# Fitting a minibinder around a methionine

A methionine sits on a helix of the target, a DUF86 domain-containing protein from Enterobacterales, with charged and polar side chains around it. A 65-residue minibinder covers this patch. All structures and binding changes here are computed; none is measured.

Target sequence: MSKTEVKVLVDNILSSARKCEIYMEGLEQIDFNCDVKTQDSVLMNLIVIGEQATKVMAYHPDFVEANKQIPWAQIRGLRNRVAHGYFDVDLGTIWNTVKDDLPSLITMLENPNYPQLDQEQPEPK

Starting binder: MSLFEKVYDIAEYFYTNGDDEVLAEQIYDYLENYIKDPDGDEEGLEDLYKFAKKRLELYKKMRAQ

Modelled complex:
């Protein structure tokens, strides 16, 4: 009853990841480095992604096991890296995360492996 | 003052001063979901507070110049 359904968490990750791509659409890295409001929006959505991934890892370990190709611990760490301070944040790392890592994350989460509990159907002997 | 109230006040500051209304709205949405979510992540709220506080200080410095 109190656990958020994994599909909701996945949808939240997808929504925030897609927002990051939209906010950075058409930008060069130098544009991003000089655009404080775009930085704010991207960073906030990375915090949300990390939080939602933390909930997936805490409450849906079977989903994590079925989707080991997704770097769950690294995604969870996004929240911590952003929260440690704007001046300590490597904007180049944030840029690379959105440009290099989020597209594959989005693809994987659009069609993830939802664990089926072993159905009572017998396996071939 | 609770951590929730501290974060809310920062979002109000962003919104009222017109510094970053989009960030303020995202924080409001986060806080709304936080109070509705029985699985609320207090560590996540603390991390949001640290982030929001530092972004507020950035905008204050920009205005002082």
């Amino acid at each position: 009853m109190s656990k958020t359904e994994v599909k909701v968490l996945v949808d939240n990750i997808l929504s925030s990841a897609r927002k990051c791509e939209i906010y950075m659409e058409g930008l060069e890295q130098i544009d991003f480095n000089c655009d404080v409001k775009t930085q704010d929006s991207v960073l906030m959505n990375l915090i949300v992604i990390g939080e939602q991934a933390t909930k997936v890892m805490a409450y849906h370990p079977d989903f994590v096991e079925a989707n080991k190709q997704i770097p769950w611990a690294q995604i969870r760490g996004l929240r911590n890296r952003v929260a440690h301070g704007y001046f300590d944040v490597d904007l180049g790392t944030i840029w690379n995360t959105v440009k290099d890592d989020l597209p594959s994350l989005i693809t994987m989460l659009e069609n993830p492996n939802y664990p089926q509990l072993d159905q009572e159907q017998p396996e071939p002997k | 003052m609770s951590l929730f109230e501290k974060v809310y006040d920062i979002a109000e500051y962003f919104y009222t001063n017109g510094d970053d209304e989009v960030l303020a709205e995202q924080i409001y949405d986060y806080l709304e979901n936080y109070i509705k979510d029985p699985d609320g992540d207090e560590e996540g709220l603390e991390d949001l507070y640290k982030f929001a506080k530092k972004r507020l200080e950035l905008y204050k410095k920009m205005r002082a110049q």

That methionine is target Met44, which the binder's second and third helices both touch. Each design is compared with the baseline, the best binder so far.

## Asp39 to Tyr, Leu48 to Val

Binder Asp39, in a loop, touches target Lys3 and Tyr59 and hydrogen-bonds to the Thr4 backbone; binder Leu48 rests on target Met44. With both changes, the binder likely ranks alongside the baseline, which stays. Tyr39 lies against target Lys55 and Tyr59, and Val48 still reaches Met44, so new packing may offset the lost bond.

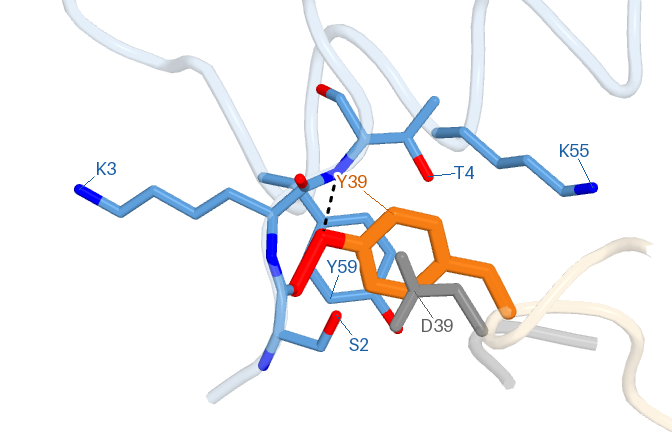
Asp39 to Tyr near target Lys3, Thr4, Lys55 and Tyr59, with the old side chain gray, the new one orange and target residues blue. Here and below, any dashes link polar atoms that lie close in one sampled model; a bond that most other predictions lack is treated as absent in the text.

## Leu58 to Ile

Binder Leu58, on helix 3, touches target Val36. After this change, predicted affinity holds, and the baseline stands. Ile58 has no lasting target contact, suggesting that this one contributes little.

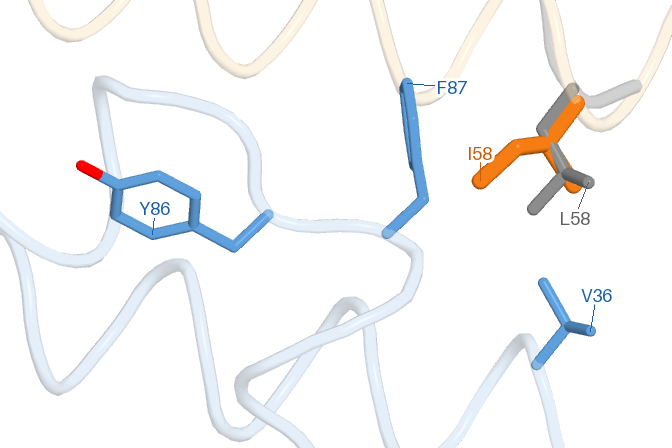
Leu58 to Ile near target Val36, Tyr86 and Phe87.

## Asp47 to Thr

Binder Asp47, on helix 3, forms a salt bridge with target Arg79 and touches Ala83. Given threonine, the model expects essentially unaltered binding, so Asp47 stays. Thr47 packs against target Ile47 and Arg79; the salt bridge appears dispensable.

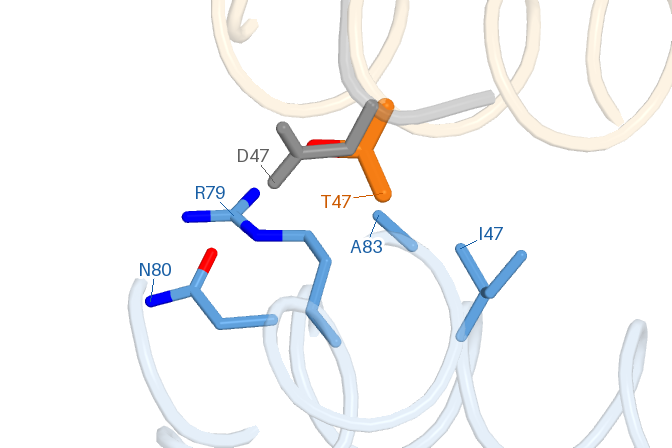
Asp47 to Thr near target Ile47, Arg79 and Ala83.

## Asp19 to Val

Binder Asp19, in a loop, makes a backbone hydrogen bond with target Lys37. If you substitute valine, predicted binding drops sharply, and the change is rejected. No reliable pose emerges. Branched valine may distort a loop shape that aspartate permits.

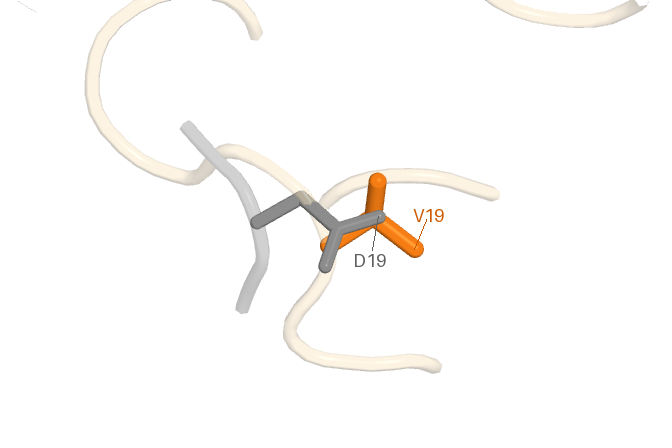
Asp19 to Val, with no target residue near enough to draw.

## Phe51 to Ile, Arg55 to Leu

On helix 3, binder Phe51 contacts target Leu43, Met44, Ile47 and Val82, while binder Arg55 pairs with target Asp40. With these changes, the binder likely ranks far below the baseline, which stays. Its placement becomes uncertain. Losing either the ring in that hydrophobic patch or the salt bridge could be responsible.

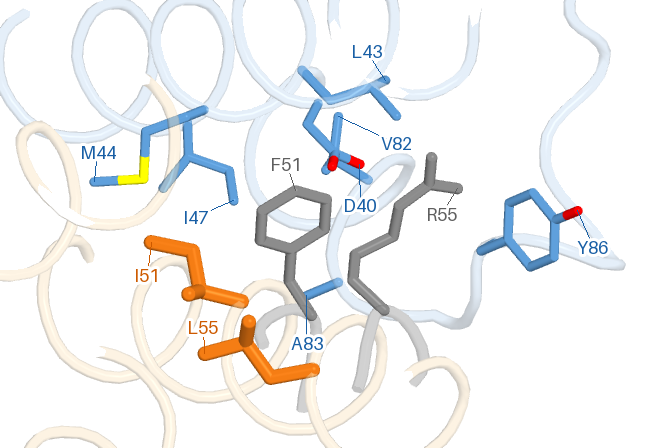
Phe51 to Ile and Arg55 to Leu, laid onto the earlier pose near target Asp40, Leu43, Met44 and Val82.

## Asp47 to Tyr

Binder Asp47 again starts against target Arg79 and Ala83. As a result of tyrosine, predicted affinity decreases steeply, so Asp47 stays. Tyr47 touches both residues and hydrogen-bonds to target Asn80, so the contacts do not explain the loss. Since threonine is tolerated, bulk is a likelier cause than lost charge.

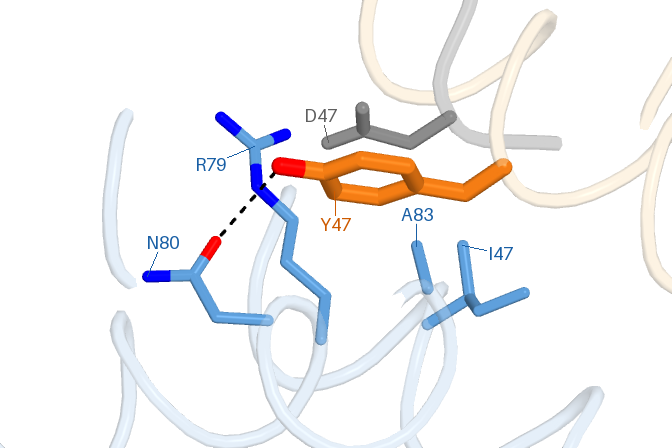
Asp47 to Tyr near target Arg79, Asn80 and Ala83.

## Tyr30 to His, Asp47 to Ala, Phe51 to Leu, Leu58 to Phe

Binder Tyr30, on helix 2, touches target Met44 and hydrogen-bonds to Glu51. Binder Asp47, Phe51 and Leu58 meet target Arg79, the hydrophobic patch and Val36, respectively. Given all four changes, the model expects greatly diminished binding, and none is kept. The pose is unreliable. Two rings beside Met44 shrink or vanish, a plausible cause that this design cannot isolate.

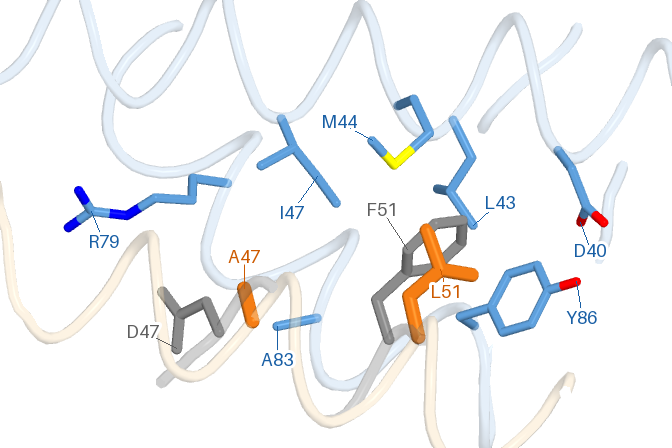
Phe51 to Leu and Asp47 to Ala near target Leu43, Met44, Arg79 and Ala83.

## Asp19 to Gln, Gln26 to Val, Asp41 to Trp, Arg55 to Asn

Binder Asp19 bonds to target Lys37, and binder Gln26, on helix 2, touches target Met44 and hydrogen-bonds to Ser41 and Asn45. Binder Asp41 and Arg55 form salt bridges with target Arg79 and Asp40, respectively. If you replace all four, predicted binding goes far down, and the baseline remains. No dependable pose forms, perhaps because so many polar partners change together.

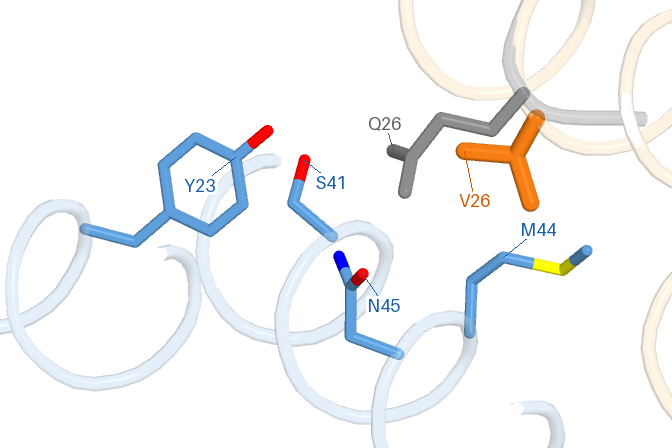
Gln26 to Val, laid onto the earlier pose near target Ser41, Met44 and Asn45.

## Tyr59 to Lys

Binder Tyr59, on helix 3, covers target Val36 and Asp40 and hydrogen-bonds to the latter. With lysine, the binder likely ranks below the baseline, so tyrosine stays. Lys59 finds no stable partner despite the nearby acid. Apparently, a flexible positive charge cannot replace the ring and its hydroxyl.

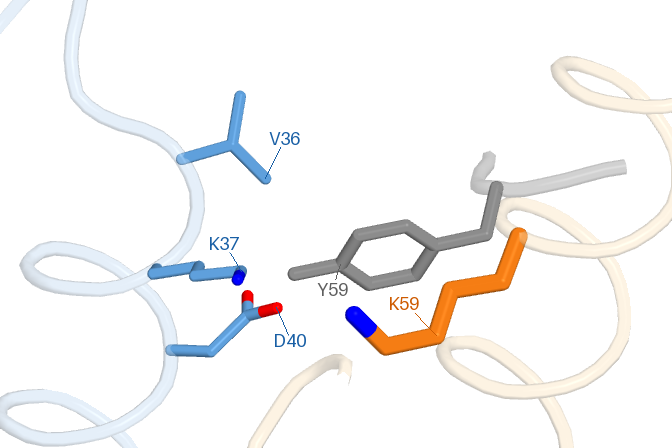
Tyr59 to Lys near target Val36, Lys37 and Asp40.

## Ala24 to Gly, Tyr34 to Met

Binder Ala24 and Tyr34, both on helix 2, have no persistent target contact. As a result of these changes, predicted affinity increases, making this the new baseline. Neither replacement engages the target. Elsewhere, binder Asp37 gains a hydrogen bond to target Thr4 and binder Lys50 reaches target Ala83, while binder Gln26 loses target Asn45 and binder Ile27 loses target Met44. The helices may settle differently, though neither change can be credited alone.

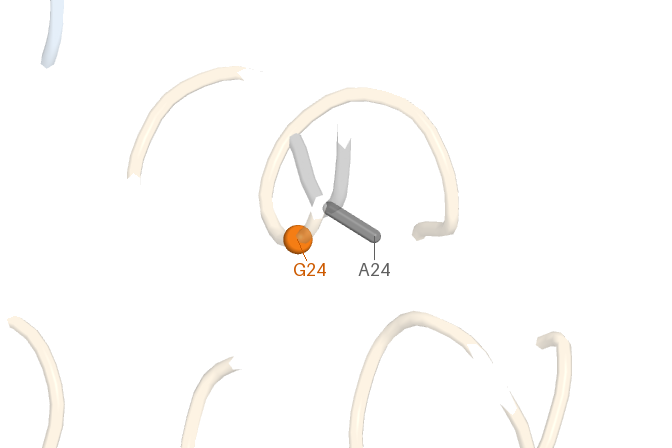
Ala24 to Gly, with no target residue near enough to draw.

## Tyr30 to His

Binder Tyr30 now rests on target Met44 and Glu51. Given histidine, the model expects much weaker binding, so tyrosine remains. No trustworthy pose appears. The shorter, more polar ring may suit neither neighbor, and this change could also explain the earlier loss that included His30.

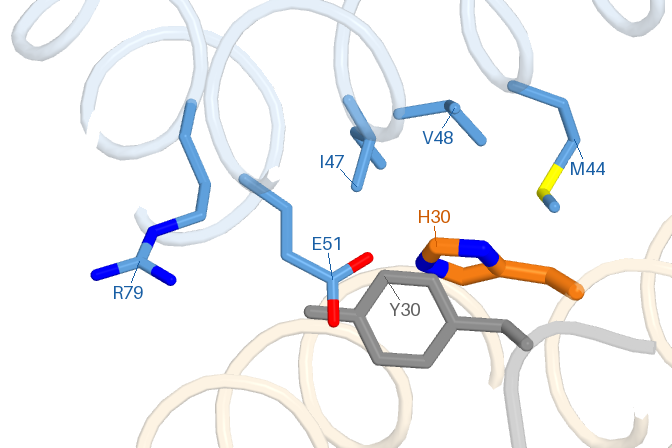
Tyr30 to His near target Met44, Ile47, Glu51 and Arg79.

## Asp19 to Asn, Leu48 to Tyr

Binder Asp19 bonds to target Lys37, and binder Leu48 touches target Met44. If you make both changes, predicted binding falls a long way, and neither is kept. The pose is uncertain. Tyrosine may crowd a space that accepts leucine or valine, or the loop may need aspartate.

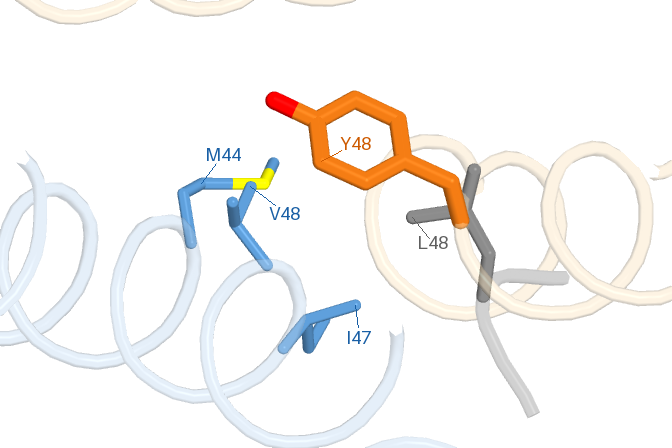
Leu48 to Tyr near target Met44, Ile47 and Val48.

## Gln26 to Met

In this baseline, binder Gln26 touches only target Met44. With methionine, the binder likely ranks above the baseline, and it takes over. Met26 packs against target Met44 and Asn45, while binder Leu58 picks up target Val36 and binder Asp37 loses target Thr4. A flexible, nonpolar chain probably fits better than an amide that has lost its hydrogen bonds.

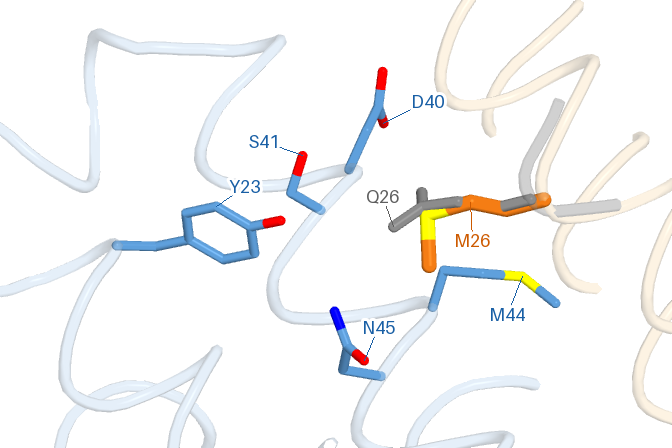
Gln26 to Met near target Ser41, Met44 and Asn45.

## Met26 to Leu

Binder Met26 spans target Met44 and Asn45. As a result of leucine, predicted affinity decreases sharply, so methionine stays. Leu26 reaches only Met44. Hydrophobicity alone seems insufficient: glutamine and methionine both offer a longer reach without leucine's early fork.

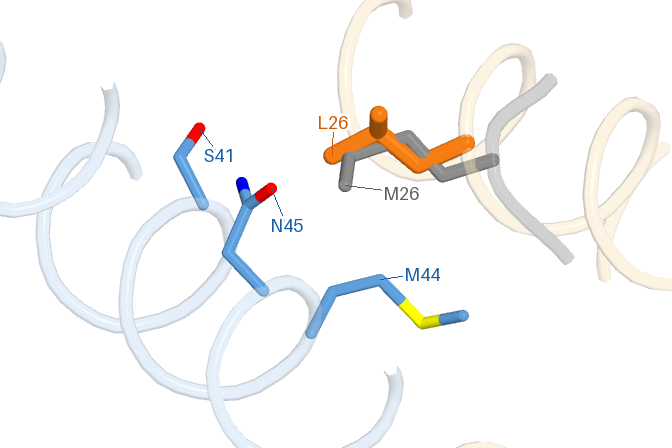
Met26 to Leu near target Ser41, Met44 and Asn45.

## Asp20 to Ala, Tyr30 to Gln, Asp47 to Leu, Lys50 to Ile

Binder Asp20, in a loop, lies against the like-charged target Asp40. Binder Tyr30 touches target Met44, Ile47 and Glu51 and hydrogen-bonds to Arg79. Binder Asp47 pairs with target Arg79, and binder Lys50 touches target Ala83 and His84. Given these changes, the model expects improved binding, and all four enter the baseline.

Ala20 only grazes target Lys37, and Gln30 hydrogen-bonds to target Glu51, showing that a ring is optional there. Leu47 lies across target Arg79, Asn80, Ala83 and His84, with Ile50 on Ala83. Less repulsion and broader nonpolar packing may both help, but their shares are unknown.

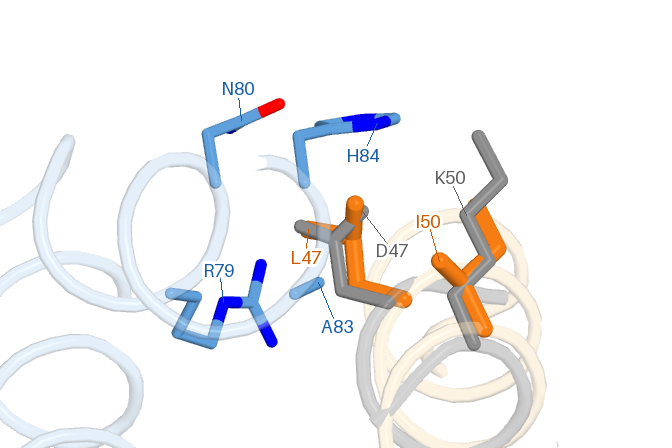
Asp47 to Leu and Lys50 to Ile near target Arg79, Asn80, Ala83 and His84.

## Leu48 to Glu, Phe51 to Arg, Lys53 to Gln, Arg55 to Tyr

Binder Leu48 and Phe51 both touch target Met44, while binder Lys53 has no regular target partner. Binder Arg55 bonds to target Gln39, Asp40 and the Val36 backbone. If you replace all four, predicted binding plunges, and the baseline stands. No convincing pose remains. Burying charges in the hydrophobic patch is probably costly, as is losing the arginine's bonds.

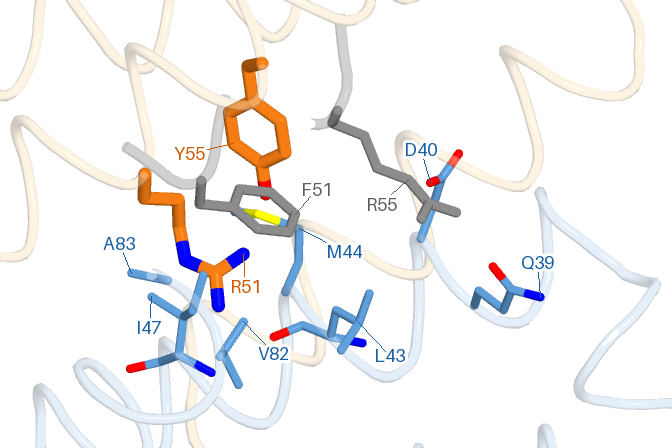
Phe51 to Arg and Arg55 to Tyr, laid onto the earlier pose near target Gln39, Asp40, Met44 and Val82.

## Ile27 to Met, Ile50 to Thr, Lys54 to Tyr, Leu58 to Lys

Binder Ile27, Ile50 and Leu58 touch target Met44, Ala83 and Phe87, respectively, and binder Lys54 hydrogen-bonds to the target His84 backbone. With these changes, the binder likely ranks far below the baseline, and all are dropped. The pose is unresolved; weakened contacts along target Ala83 to Phe87 are one possible reason.

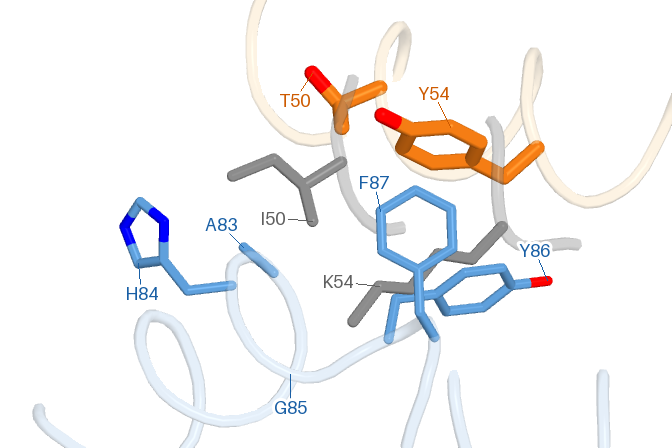
Lys54 to Tyr and Ile50 to Thr near target Ala83, His84 and Phe87.

## What this target wants from a binder

The best design carries Ala20, Gly24, Met26, Gln30, Met34, Leu47 and Ile50. It has a confidently modelled interface and is predicted to bind far better than the starting binder.

Final binder: MSLFEKVYDIAEYFYTNGDAEVLGEMIYDQLENMIKDPDGDEEGLELLYIFAKKRLELYKKMRAQ

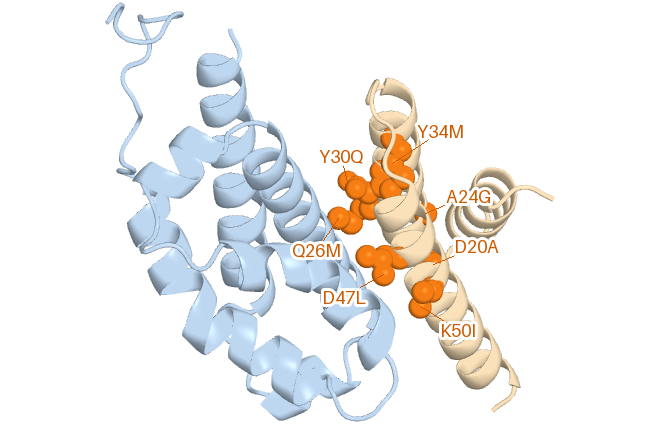
The final complex, with the target pale blue, the binder pale orange and side chains that differ from the start as orange spheres.

The predictions favor nonpolar cover over target Met44, supplied by binder Leu23, Met26, Ile27, Leu48 and Phe51, with a long, flexible chain at position 26. Binder Leu47 and Ile50 extend that cover to target Ala83, although they are tested only within a group.

Around this core, the favored binder keeps Asp19 by target Lys37, Arg55 and Tyr59 on target Asp40, and Gln30 bonding to target Glu51. Every design replacing Phe51 or Arg55 fares much worse in prediction, but always alongside other changes.

The predictions argue most directly against Val19, Leu26, His30, Tyr47 and Lys59 in the binder. More tentatively, they discourage charges against the hydrophobic patch and an acid beside target Asp40.